# Side-chain changes in a minibinder against a tick peptidase

An arginine projects from the end of a target helix, offering a positive charge beside a largely hydrophobic surface. The target is a peptidase M13 C-terminal domain-containing protein from Rhipicephalus sanguineus, and the binder has 67 residues. All structures and binding outcomes here are predictions, with no measurements behind them.

Target sequence: MSAVTGLGSLFDVQSGAVHEWWGPDTRDAYANFSICLAQQYNASLSGLFVSSQYGTLTAESNVRDNAAVAFLSNMYTRHLKERGIKGNFVLANLPNVTAQQLFYTSYAMGFCENSNEGYAQRHVRTSTVALTHHRVNIPLANSDGFGDAFRCLRGTPMNPNVKCKFWRFQ

Starting binder: DDDDDDFLGFLFKLDDDDDPLDIIIRLMQLLIQFLMEADDDDDDEEWEKIAEKLIEKVLDILDQYVQ

The predicted pose of the binder on its target:
Amino acid sequence: MSAVTGLGSLFDVQSGAVHEWWGPDTRDAYANFSICLAQQYNASLSGLFVSSQYGTLTAESNVRDNAAVAFLSNMYTRHLKERGIKGNFVLANLPNVTAQQLFYTSYAMGFCENSNEGYAQRHVRTSTVALTHHRVNIPLANSDGFGDAFRCLRGTPMNPNVKCKFWRFQ
Amino acid sequence: DDDDDDFLGFLFKLDDDDDPLDIIIRLMQLLIQFLMEADDDDDDEEWEKIAEKLIEKVLDILDQYVQ
């Protein structure tokens, strides 16, 4: 499946129209989001890993990850709110984790894979999927909900002042 | 009745025998990862309905483990 088709599915959630994915406003929003992310992913590289092509090679995956986190976190938060007091739950076995923190923690834990620097260098130059820690940290840093849930000070690495926002949740 | 898809059936198999904390974390991980990967489907209305159903189901299961 192409990145455009997959993102069109996410993009059409409220509109329900496939050809709306093809309109000039939608295409511009996708391009702007993709460019913003490419710059973020490139800027997250340092030292021996620097590559101006990294964020472009991974652009489809970057957009999908960031859009999915934005959409799913919004949907999850809406369901918590609909539950009223029960939406502010604390699990008996996780007394220090709020319901909203649980979403982001679970997202991060889905990516618990170790890698070495040799693999990381080859990965950055050849793969269409970003490094694992970028796939976790960048979508979370772009989420205002993450910064709020973990009480990150604005301007810090995980709650930056400049965020790439999925255009449906600005 | 709408039967659960393979993902929901997989989640139910995990509930019976495991430590409640592991089940909870595993459910949230699978929900998020499955939904991110299920974005490959061509039917966006179906994807959204599945996501809504899965989130509500996971929250219902988590209710059993609330303090």

The binder meets the target mainly through its second helix (around positions 21 to 36) and its third (around 44 to 65). Each step changes the parent, meaning the best design so far, and is compared with it.

## L to V at position 35

The binder's L35 rests on target L72. What is the predicted binding outcome of shortening it to valine?

An improvement, and V35 is carried forward. It touches target A68 as well as L72, and binder I32 now reaches L72 too. The shorter side chain probably lets the helices nest more closely.

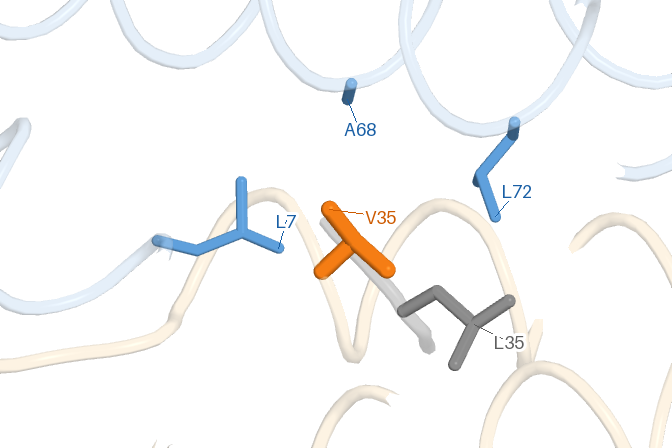
L to V at position 35 near target A68 and L72, with the old side chain gray, the new one orange and target residues blue. Here and below, any dashes link polar atoms that lie close in one sampled model; the description keeps to bonds found in a majority of the models.

## I to V at position 25, V to L at 35, M to L at 36

Binder I25 touches target M109, V35 touches A68 and L72, and M36 touches D65. Is this set expected to enhance or reduce affinity?

It is expected to reduce it, so the parent stays. V25 keeps target M109, L36 moves to A68, and L35 loses A68. Undoing the previous gain is a plausible cause, though the changes are not separated.

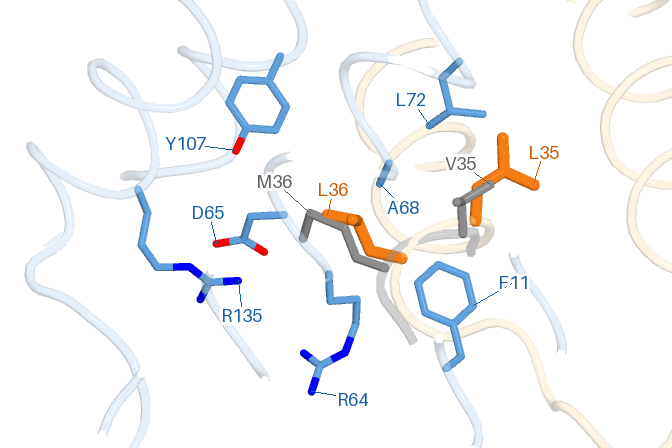
M to L at position 36 and V to L at 35, near target D65, A68 and L72.

## E to D at position 52

The binder's E52 lies against target M75 and H79. Does the aspartate variant gain or lose predicted affinity?

Neither, and the parent is kept. D52 forms a salt bridge with target R78 and hydrogen bonds with H79, but binder E56 loses its own bond to H79. The exchanges may cancel.

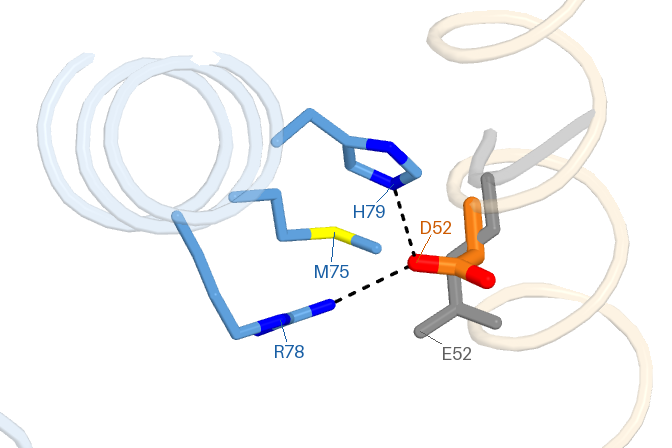
E to D at position 52, with target M75, R78 and H79.

## D to Y at position 60

Binder D60 forms a salt bridge with target R83. What does tyrosine do to predicted binding?

It weakens it, and D60 stays. Y60 finds no lasting contact and the binder shifts, suggesting that the ring cannot replace the charge pair.

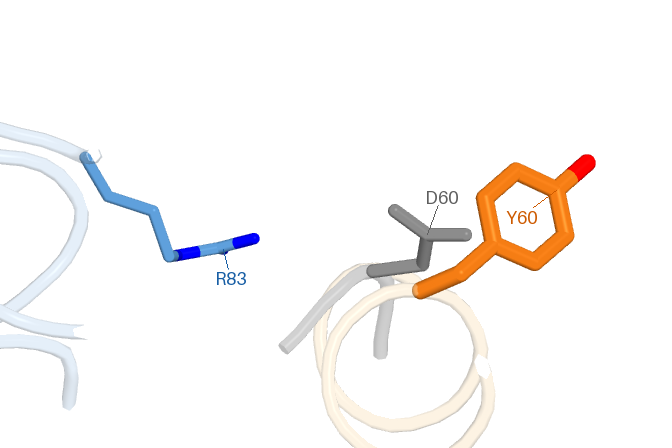
D to Y at position 60, with target R83.

## I to F at position 24

The binder's I24, on the second helix, touches target L102. Is phenylalanine expected to be affinity-enhancing or affinity-reducing?

Reducing, by the prediction, so I24 remains. F24 adds target Y76, F103 and S106, while binder M28 loses Y76 and L102. The ring seems to crowd its neighbor out of space already well filled.

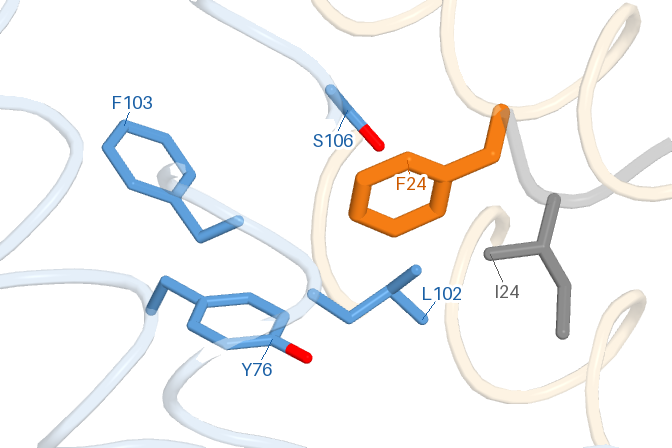
I to F at position 24, among target Y76, L102, F103 and S106.

## L to Q at position 21, I to L at 25, E to Q at 48

Binder L21, I25 and E48 touch target L94, M109 and F71 respectively. Does this variant gain or lose modelled affinity?

Neither, so the parent stands. L25 and Q48 keep their partners. Q21 moves to target L91 and hydrogen-bonds to the backbone of A92 and N93, perhaps offsetting the lost hydrophobic contact.

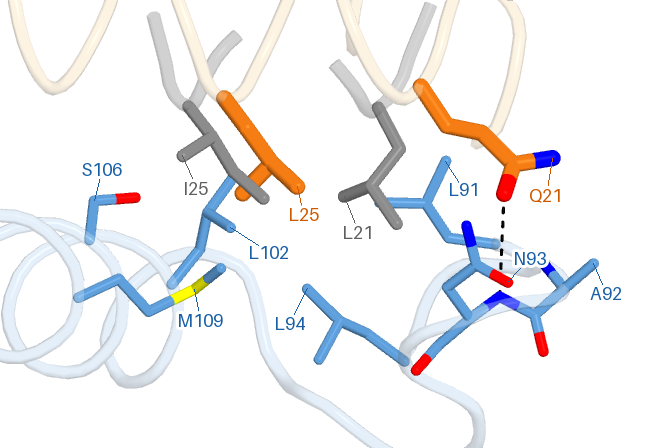
L to Q at position 21 and I to L at 25, near target L91 to L94 and M109.

## I to A at position 32

The binder's I32 sits among target L72, F103 and Y107. What is the computed binding outcome of alanine here?

A large reduction, and the change is dropped. The binder can no longer be placed reliably. A lone methyl group probably leaves this hydrophobic pocket unfilled.

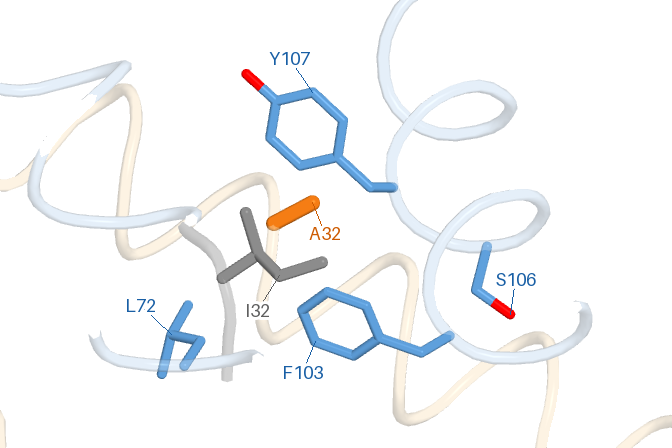
I to A at position 32, with target L72, F103 and Y107.

## E to D at position 52, E to S at 56, L to V at 59

Binder E52 touches target M75 and H79, E56 bonds with H79 and R83, and L59 contacts Y76, H79, L80 and R83. Should these changes raise or lower predicted affinity?

They do neither, and none is kept. D52 pairs with target R78, S56 hydrogen-bonds to R83, and V59 touches the same residues as leucine. Binder positions 56 and 63 lose their salt bridges to R83, so not every charge pair there appears necessary.

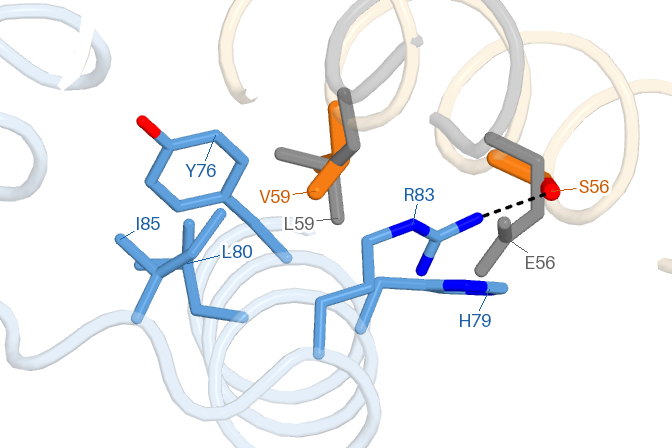
L to V at position 59 and E to S at 56, near target Y76, H79, L80 and R83.

## D to K at position 6, I to D at 55, Y to W at 65

Binder D6 has no stable contact, and I55 lies on target M75, Y76 and H79. Binder Y65 lines the target's A92 to L94 loop, with a backbone hydrogen bond to A92. Does the variant gain or lose predicted affinity?

It loses heavily and is discarded, with no dependable bound arrangement. Burying a charge at position 55 is a likely cost, but the other changes may contribute.

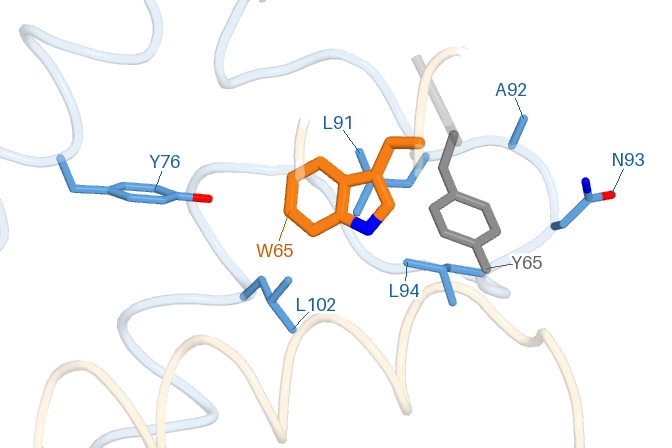
Y to W at position 65, overlaid on the parent's pose near target A92, N93 and L94.

## A to N at position 51

The binder's A51 faces target M75. What is the predicted effect of asparagine on binding?

A reduction, so alanine stays. N51 still touches target M75, but several contacts elsewhere rearrange. A larger, polar group may sit poorly against methionine.

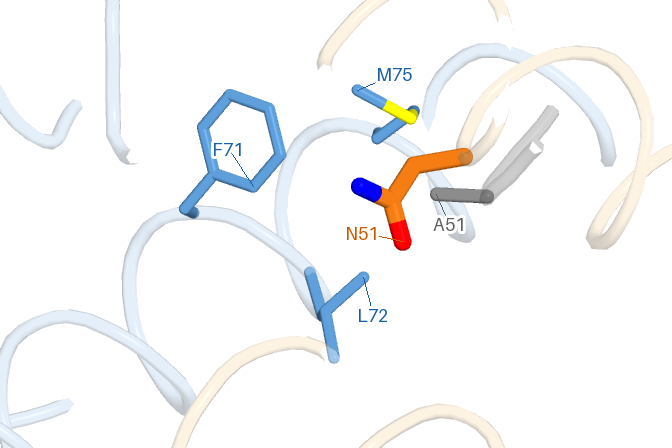
A to N at position 51, with target F71, L72 and M75.

## D to Y at position 44

Binder D44 touches target G8 and hydrogen-bonds to its backbone. Is tyrosine expected to enhance or reduce affinity?

It is expected to do neither, and the parent is retained. Y44 only grazes target G6, L7 and F11, suggesting that this edge contributes little.

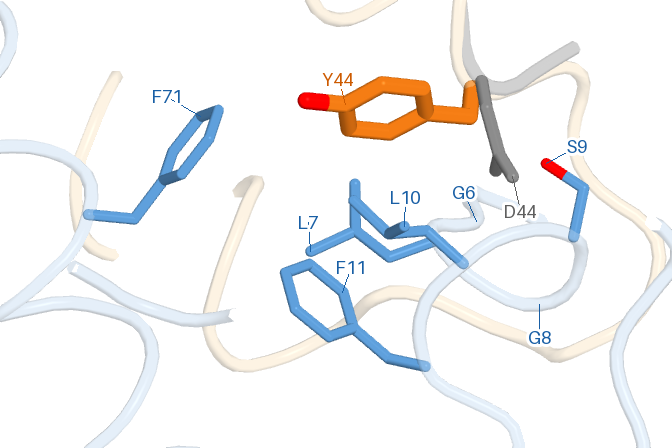
D to Y at position 44, beside target G6, L7, G8 and F11.

## L to A at position 21, L to Q at 59, D to E at 63

Binder L21 touches target L94, L59 contacts Y76, H79, L80 and R83, and D63 pairs with R83. Is modelled affinity gained or lost?

Much is lost, so the parent stays. No trustworthy pose emerges. Removing hydrophobic surface at both 21 and 59 could explain this, though no single change can be blamed.

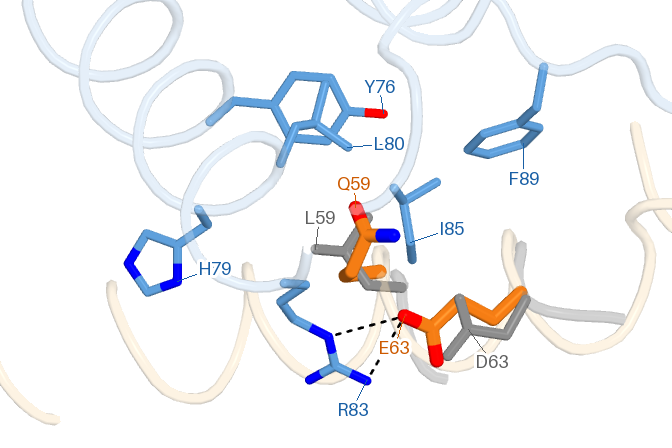
L to Q at position 59 and D to E at 63, near target Y76, L80 and R83.

## I to F at position 32

Binder I32 contacts target L72, F103 and Y107. What is the predicted binding outcome of phenylalanine?

An improvement, and F32 joins the parent. The ring keeps those partners and reaches target V69. It probably fills the pocket more completely, which fits the alanine result.

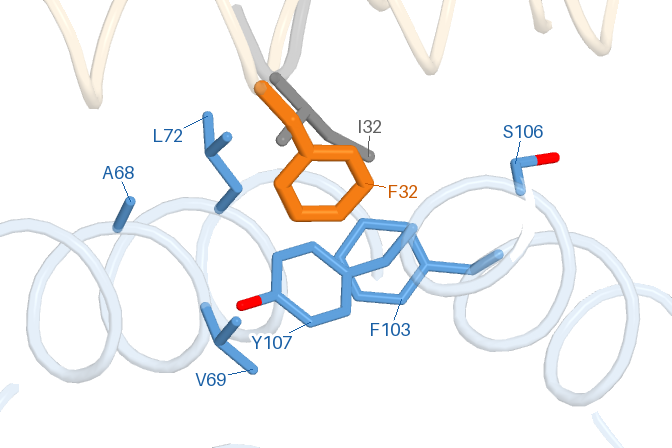
I to F at position 32, among target V69, L72, F103 and Y107.

## L to I at position 62

The binder's L62 leans on target L91. Is isoleucine expected to be enhancing or reducing?

Predicted affinity falls, and L62 remains. I62 touches target F89 instead, and the binder moves. Branching nearer the backbone may fit this loop less well.

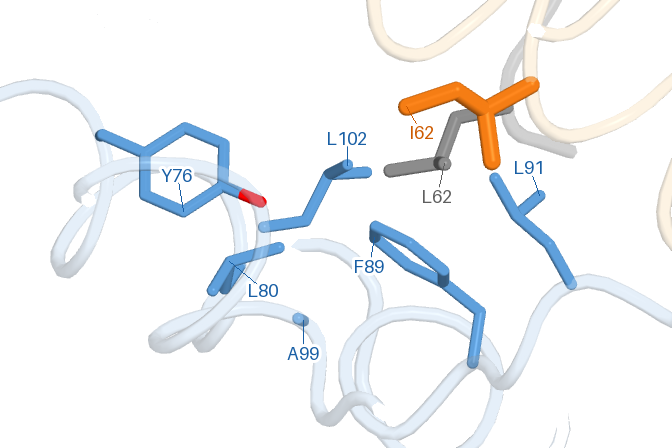
L to I at position 62, with target F89 and L91.

## L to I at position 21, F to V at 32, E to D at 56

Binder L21 touches target L94 and L102, F32 sits among V69, L72, F103 and Y107, and E56 bonds with H79 and R83. Does this variant gain or lose computed affinity?

It loses a great deal and is set aside. V32 gives up target V69 and F103, I21 loses L102, and D56 loses H79. An underfilled pocket at 32 is the likeliest cause, although it is not isolated.

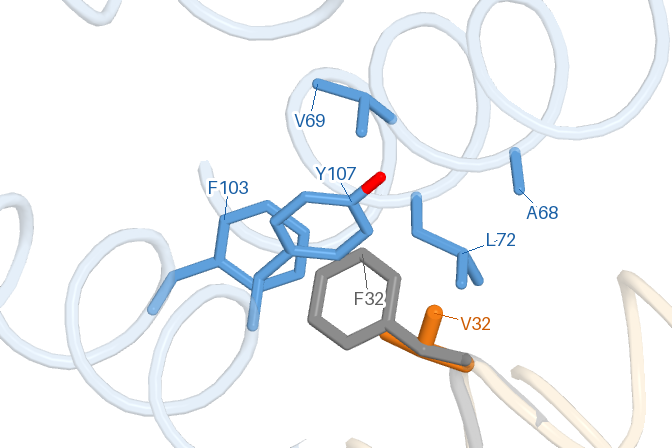
F to V at position 32, with target V69, L72, F103 and Y107.

## D to S at position 1, L to A at 31, M to I at 36

Binder D1 makes no lasting contact, and L31 touches target L72. Binder M36 contacts target D65, Y107 and F111 and has a backbone hydrogen bond to R64. What happens to predicted binding?

It improves, and all three changes are carried forward. S1 remains free, A31 still touches target L72, and I36 keeps the hydrogen bond while settling against R64 and A68. The pose shifts, perhaps because trimmed side chains seat the helix better, but the credit belongs to the set.

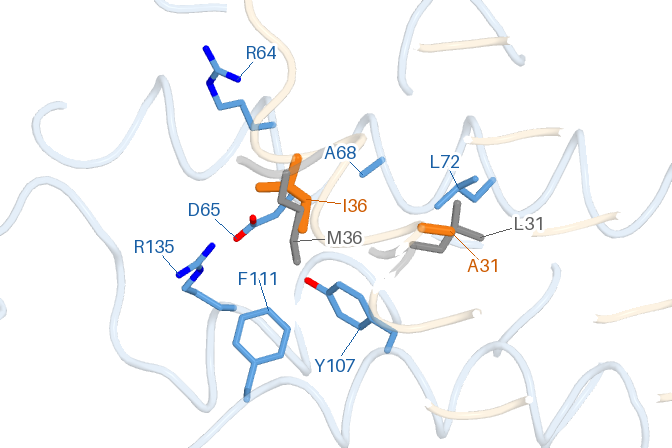
M to I at position 36 and L to A at 31, near target R64, D65, A68 and L72.

## M to L at position 28

Binder M28 nestles among target Y76, F103 and S106. Is leucine expected to enhance or reduce affinity?

Neither is expected, and M28 stays. L28 keeps the same partners, so similar hydrophobic bulk appears to suffice.

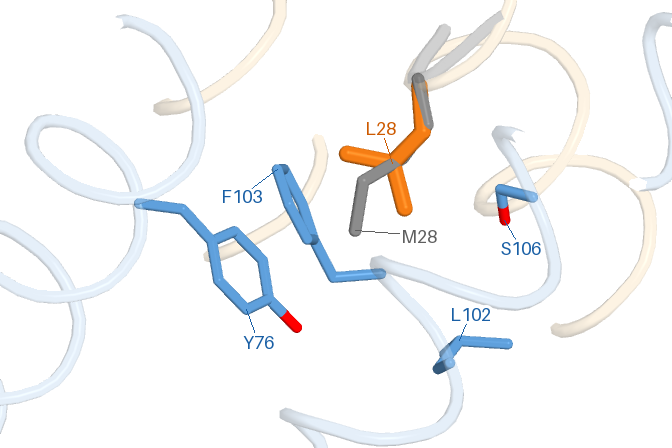
M to L at position 28, with target Y76, F103 and S106.

## L to V at position 59

The binder's L59 contacts target Y76, H79, L80 and R83. Does valine alone gain or lose predicted affinity?

Neither, so the parent is unchanged. The pose shifts, yet V59 touches the same residues, suggesting that a smaller hydrophobic group is adequate.

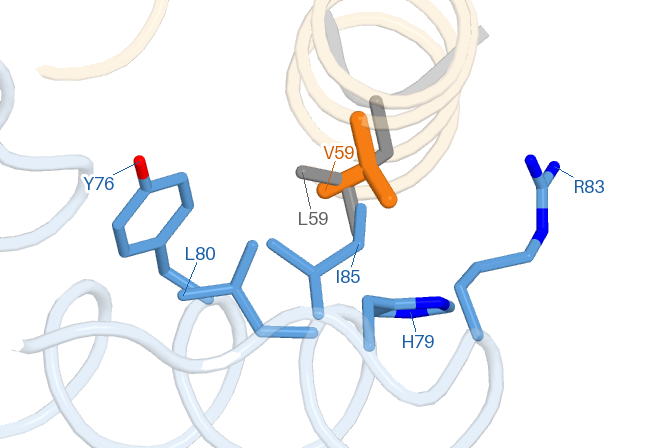
L to V at position 59, among target Y76, H79, L80 and R83.

## The resulting design

The best design carries D to S at position 1, L to A at 31, I to F at 32, L to V at 35 and M to I at 36. It is predicted to bind far better than the start, with a confidently modelled interface.

Final binder: SDDDDDFLGFLFKLDDDDDPLDIIIRLMQLAFQFVIEADDDDDDEEWEKIAEKLIEKVLDILDQYVQ

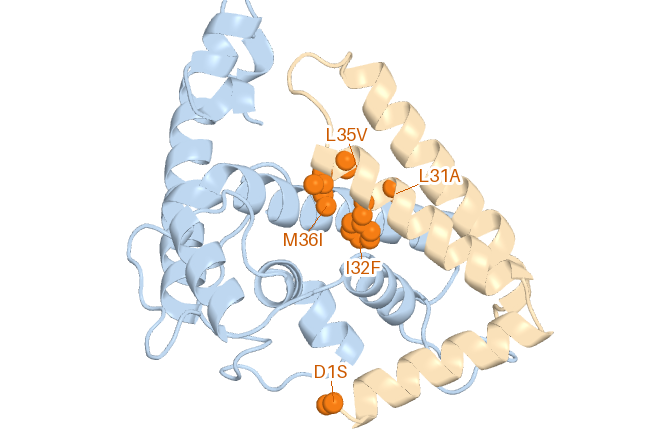
The whole final complex, with the target pale blue, the binder pale orange and side chains that differ from the start as orange spheres.

## What this target wants

The predictions favor a large hydrophobic side chain at binder position 32, with phenylalanine the best tried, against target V69, L72, F103 and Y107. Nearby they favor compact residues: valine at 35 and, with support only as part of a set, alanine at 31 and isoleucine at 36. Isoleucine at 24 and methionine or leucine at 28 continue this face.

On the third helix they favor alanine at 51, leucine or valine at 59, leucine at 62, and an acid at 60 to meet target R83. Position 55 probably needs to stay hydrophobic, while 44 and 52 tolerate the substitutions tried.

The predictions argue against shrinking 32, placing a ring at 24 or 60, and putting polar groups at 51 or, less certainly, 55 and 59. Added contacts appear to help only when they fill available space without displacing a neighbor.